Minibinder variants against an Arm DNA-binding domain-containing protein

The target is an Arm DNA-binding domain-containing protein from Bacillota, possibly just one domain of it.

Target sequence: MKAEKDLKTGKWLIQYRYTDWQGNRKKSTKRGFNTKREAEEWLRQFLLSQSCDFNMKFSNFIDLYFKDCEARLKRNMVLNKKYIVDLKILPYFGNKKMNEITPANIREWQNILIGKGYEPTYLKTINNQLTAIFNHAMNLYGLQSNHCHKVGSGPMSRIRTN

Starting minibinder, 94 residues: HPLTVDDFVEINLTNLVALHKRLAARADPKEILARLKAAKKEREALFRELMSNAEGEEQKDVRRNHRNLKWFSKDFLHDFNYAVAQWRAEAGQQ

Computed backbone of the complex, before any changes:
Amino acid sequence: MKAEKDLKTGKWLIQYRYTDWQGNRKKSTKRGFNTKREAEEWLRQFLLSQSCDFNMKFSNFIDLYFKDCEARLKRNMVLNKKYIVDLKILPYFGNKKMNEITPANIREWQNILIGKGYEPTYLKTINNQLTAIFNHAMNLYGLQSNHCHKVGSGPMSRIRTN
Amino acid sequence: HPLTVDDFVEINLTNLVALHKRLAARADPKEILARLKAAKKEREALFRELMSNAEGEEQKDVRRNHRNLKWFSKDFLHDFNYAVAQWRAEAGQQ
Repeated sequence: MKAEKDLKTGKWLIQYRYTDWQGNRKKSTKRGFNTKREAEEWLRQFLLSQSCDFNMKFSNFIDLYFKDCEARLKRNMVLNKKYIVDLKILPYFGNKKMNEITPANIREWQNILIGKGYEPTYLKTINNQLTAIFNHAMNLYGLQSNHCHKVGSGPMSRIRTN
Repeated sequence: HPLTVDDFVEINLTNLVALHKRLAARADPKEILARLKAAKKEREALFRELMSNAEGEEQKDVRRNHRNLKWFSKDFLHDFNYAVAQWRAEAGQQ
């Protein structure tokens, strides 16, 4: 990928491709650089942050997540979150690296929980915890996509009417 | 010192974690269910005590946590039933 000068603004832009954490190839453009070197350095740092930030185990990322939660949330809320994560999420995801978790992994995990026969609203609550964890990773640590949004909650979102 | 919402949650989650540990150790199913019944009774007694003293936003927190703890008890019962079914399947395959 090479930087190009925008003749209308006199500023530099760079178009680039990257692989998101679920393996999808994406294309993007960053604009507004004063020099060619600035655009190219920004892209180099961006690609390094994408690779290095998510080669950690999910369980290690969870430590970062709860450190933030403990600073911002009431203790009882943190205790509830830890209970769900420890019992329903970590057994499947704990040893997986953040950059190796796929939509297929998330669907398999959901199917395991569905097979145990929990109430639909509880399944949704558990799934929302995983979504919150990946949103945290996306918002604060540069993860490009939340796999939970792509998989959806399917059978977990089924709510029986009276 | 008065009971807080945090105490209520911590006591009840400790009870639930202890139940999960006994299930993992394959303790007697009747004993596990008796402990679950006792834990539910304690939960309801603590809930009544907290609600009698809570005002405003604290009442909302107590009700939310009570609902969540009821979900966790149901969750435990599902895990219990699943585990016992697996134990029976293992015994039948011998």

The site spans two mostly helical stretches of the target, K74 to K88 and G115 to T125, faced by binder helices 1 and 3. All structures and outcomes here are computed predictions, not experimental measurements. Each variant is made from, and compared with, the incumbent, the best design so far.

1. What does V5H do to helix 1, where the valine rests against target N76? The variant ranks about level with the starting design, which remains the incumbent. Histidine touches N76 too, suggesting that this contact does not specifically need valine.

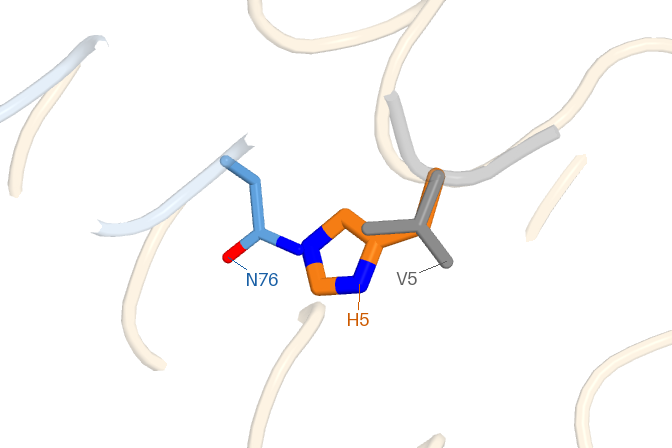
V5H beside target N76, with the old side chain in gray, the new one in orange and the target residue in blue. Here and below, any dashes link polar atoms that lie close in one sampled model; only those that persist from model to model count as bonds in the text.

2. Binder N65, on helix 3, lies against target N76 and hydrogen-bonds to it and to N80. How does N65L fare? The ranking hardly moves, and asparagine stays. Leucine keeps the N76 contact without the hydrogen bonds, so either those bonds add little or nonpolar packing makes up for them.

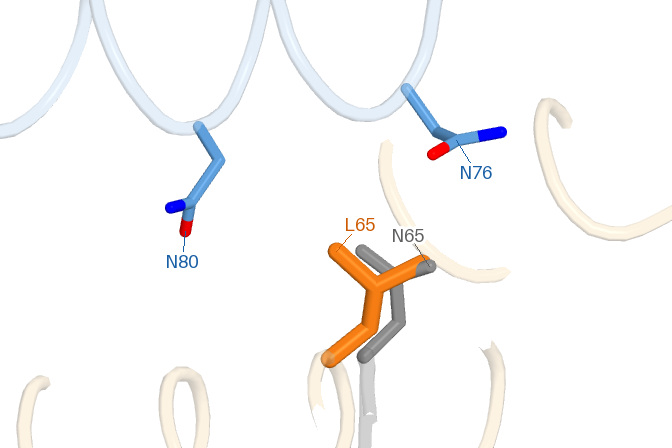
N65L with target N76 and N80.

3. On helix 1, D6 touches target R75 and hydrogen-bonds to the backbone and side chain of target N76. What follows from D6W? It comes out behind in the prediction and is dropped. Tryptophan lies against R75, N76 and L79, but the hydrogen bonds disappear, as does the salt bridge from binder E10 to R75. Bulk is probably a poor substitute for this polar network.

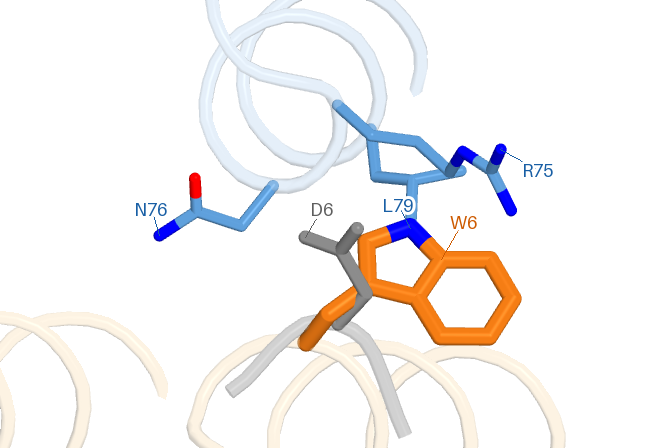
D6W among target R75, N76 and L79.

4. The ring of F72, on helix 3, meets target Y83, I84 and Y122. Where does F72V rank? About even with the incumbent, which is retained. Valine reaches only Y83, so the ring's wider contacts appear dispensable in this design.

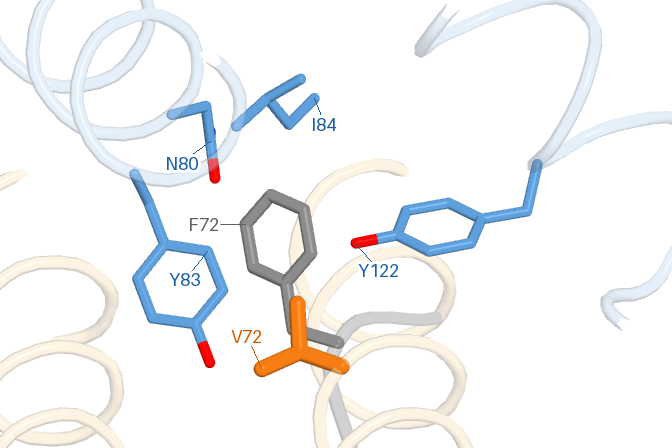
F72V with target N80, Y83, I84 and Y122.

5. What if F72M puts a flexible chain in place of that same ring against target Y83, I84 and Y122? The prediction is essentially unchanged, and phenylalanine stays. Methionine keeps those neighbors and adds N80, while binder D79 gains packing against target Y118. However, binder W71 loses touch with target Y122, and binder K74 loses its salt bridge to target E119. Taken with valine, this suggests that position 72 accepts varied hydrophobic shapes.

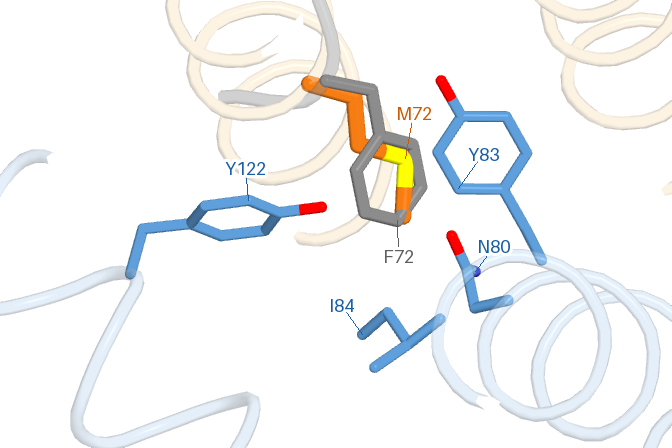
F72M facing target N80, Y83, I84 and Y122.

6. H20, on helix 1, hydrogen-bonds to target Y83 and touches L87. How does H20F compare? It ranks far lower and is discarded. The variant cannot be placed reliably on the target, so there are no new contacts to interpret. Phenylalanine is larger and lacks histidine's ring nitrogens, making a lost hydrogen bond or a poor fit plausible causes.

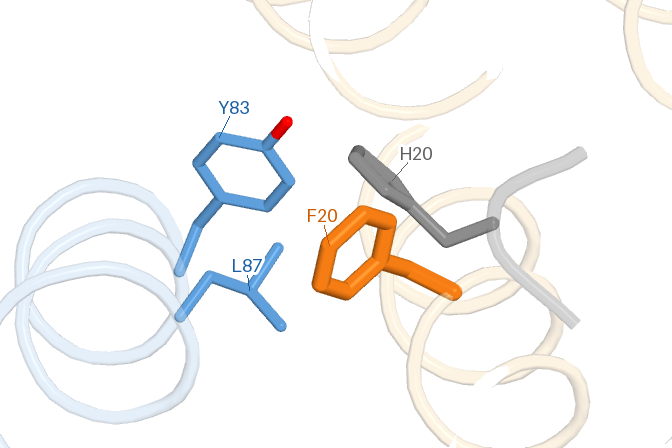
H20F with target Y83 and L87.

7. L16, on helix 1, leans on target Y83. What comes of moving its branch point with L16I? The variant lands neither ahead nor behind, so leucine remains. Isoleucine still touches Y83, which gains hydrogen bonds to binder D75 and the backbone of binder F72. Extra modelled bonds evidently need not raise a ranking.

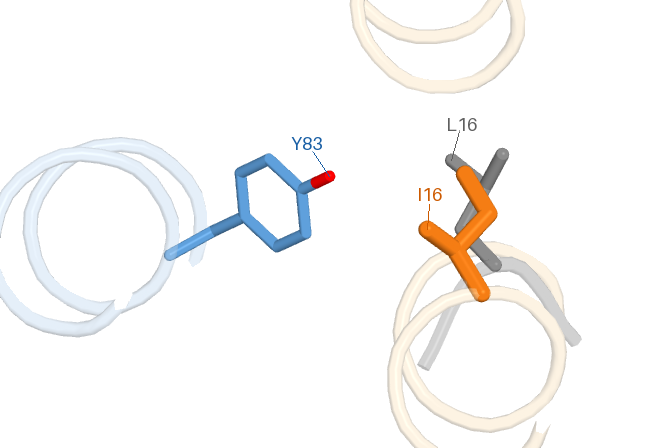
L16I next to target Y83.

8. Binder V17 also touches target Y83. What is the effect of shortening it with V17A? The two designs rank much alike, and the incumbent stands. Alanine makes no lasting contact with the target, which implies that the valine contributes only modestly.

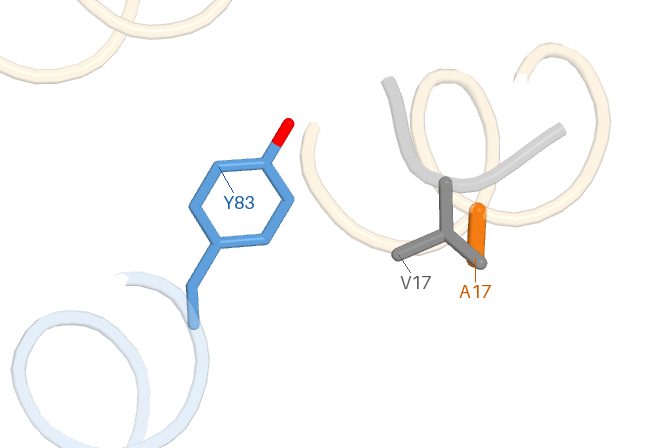
V17A and target Y83.

9. W71, on helix 3, lies against target Y122 and T125. How does W71L turn out? It ranks higher and becomes the incumbent. Leucine has no consistent contact with the target in this variant, so the contacts do not explain the gain. One possibility is that removing the bulky ring lets helix 3 settle more comfortably.

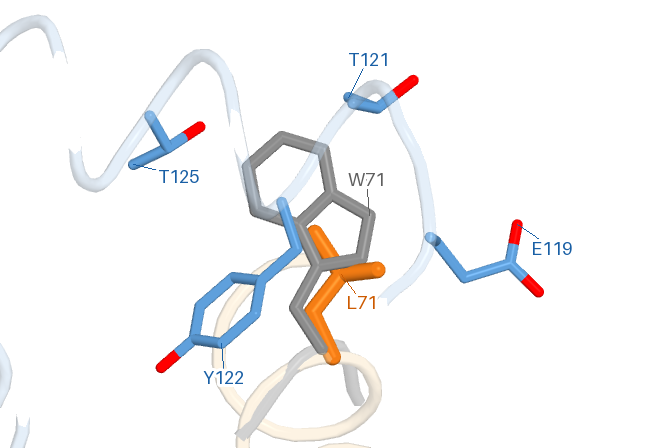
W71L with target E119, T121, Y122 and T125.

10. With L71 carried forward, what does H78M do where the binder's histidine touches target Y118? It leaves the ranking about where it was and is not adopted. Methionine contacts both G117 and Y118, and either side chain seems able to cover this target loop.

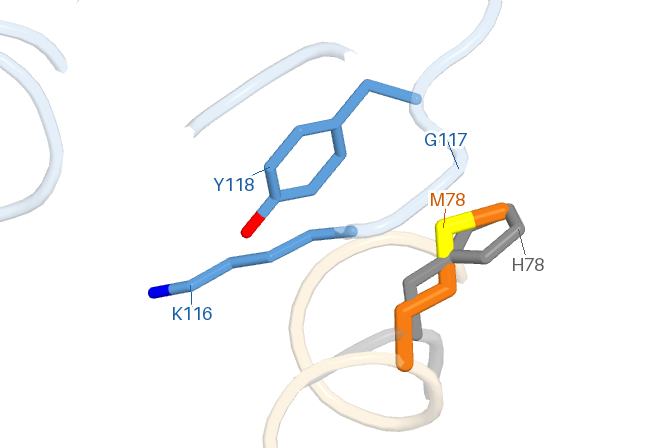
H78M alongside target K116, G117 and Y118.

11. How does the design respond when L16F replaces the leucine against target Y83 with a ring? It roughly ties with the incumbent, which keeps its place. Phenylalanine touches Y83, while binder V17 no longer does. As with isoleucine, a hydrophobic contact from position 16 seems to serve without one exact shape.

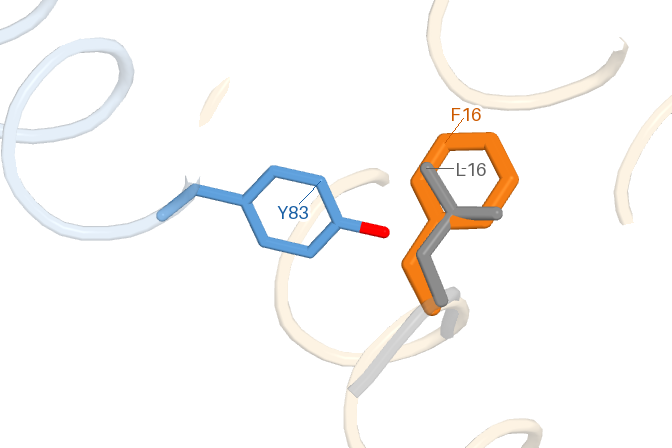
L16F beside target Y83.

12. In the incumbent, D75 on helix 3 forms a salt bridge with target K88 and both touches and hydrogen-bonds to target Y122. What does D75G bring? The variant comes out ahead in the prediction and takes over as incumbent, carrying L71 with it. Glycine only grazes Y118 and Y122, but binder L71 now rests against target T121 and Y122. Binder R64 also comes near target K74, a like charge. Removing aspartate may allow a closer fit or avoid the cost of partly burying a charge, outweighing the lost bonds.

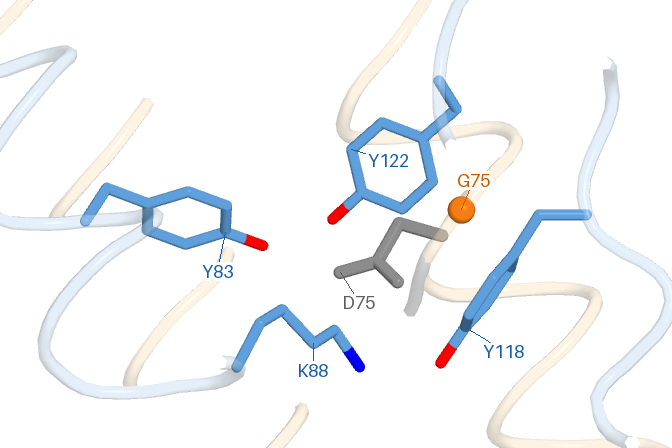
D75G amid target Y83, K88, Y118 and Y122.

13. With L71 and G75 in place, what happens when V17I enlarges the valine touching target Y83? No clear difference emerges, and valine is kept. Isoleucine makes the same contact. Together with the alanine result, this suggests that position 17 is insensitive to modest changes in size.

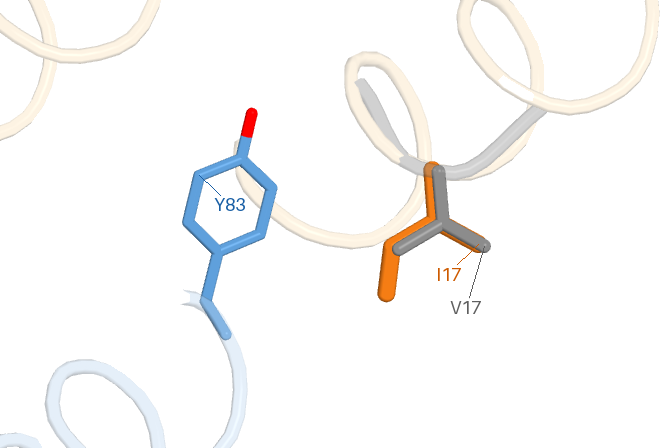
V17I with target Y83.

14. Binder F72 now contacts target N80, Y83, I84 and Y122. Where does adding a hydroxyl through F72Y leave the design? It ranks on a par with the incumbent and is not carried forward. Tyrosine keeps those contacts and hydrogen-bonds to N80, which also gains a bond from binder N68. These bonds may merely replace ones made with water, at a position that also tolerates valine and methionine.

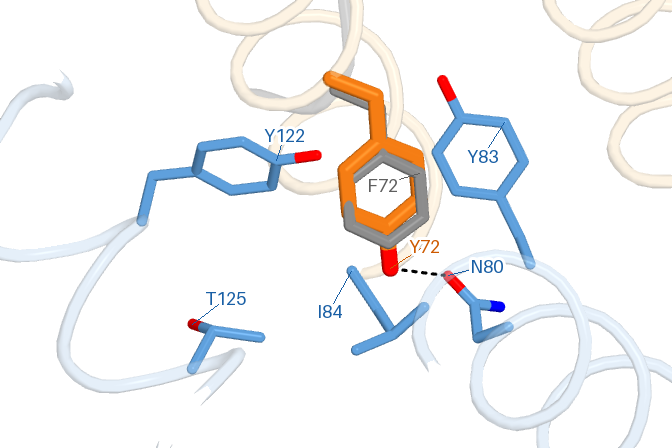
F72Y with target N80, Y83, I84, Y122 and T125.

15. The binder's own K74, on helix 3, now only brushes target E119. What does the mutation K74N change? The ranking holds about steady, so lysine stays. Asparagine hydrogen-bonds to E119, but such a bond probably adds little at the edge of the interface.

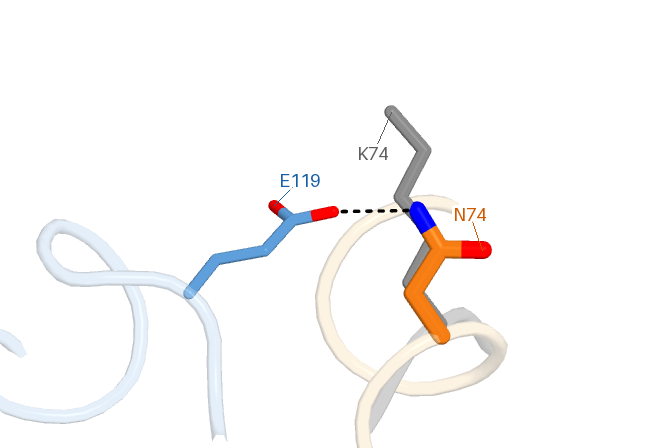
The binder mutation K74N near target E119.

The best design overall carries W71L and D75G. It ranks far higher than the starting design, and its interface is predicted with confidence.

Final sequence: HPLTVDDFVEINLTNLVALHKRLAARADPKEILARLKAAKKEREALFRELMSNAEGEEQKDVRRNHRNLKLFSKGFLHDFNYAVAQWRAEAGQQ

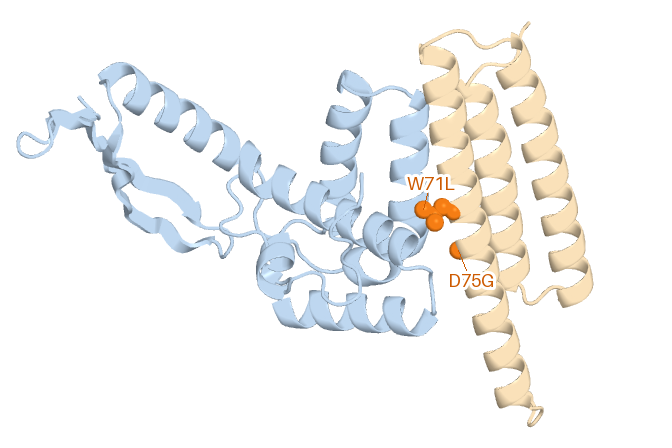
The final complex, with the target in pale blue, the binder in pale orange and the mutations W71L and D75G as orange spheres.

On helix 1, the predictions favor specific polar side chains flanking a hydrophobic strip. Binder D6 hydrogen-bonds to target N76 while binder E10 pairs with target R75, and binder H20 hydrogen-bonds to target Y83 beside L87. Between them, binder V9, L13, L16 and V17 cover target L79 and Y83, with some freedom of nonpolar shape at positions 16 and 17.

On helix 3, the predictions favor leucine at 71 and glycine at 75, near target Y122, with a hydrophobic or aromatic residue at 72 facing target Y83. Binder D61 and D79 form salt bridges with target K74 and K88, respectively, and binder Y82 rests against target K116, although no variant tests these positions. The choices to avoid, by these predictions, are tryptophan at binder position 6, a return to tryptophan at 71 or aspartate at 75, and above all phenylalanine at 20.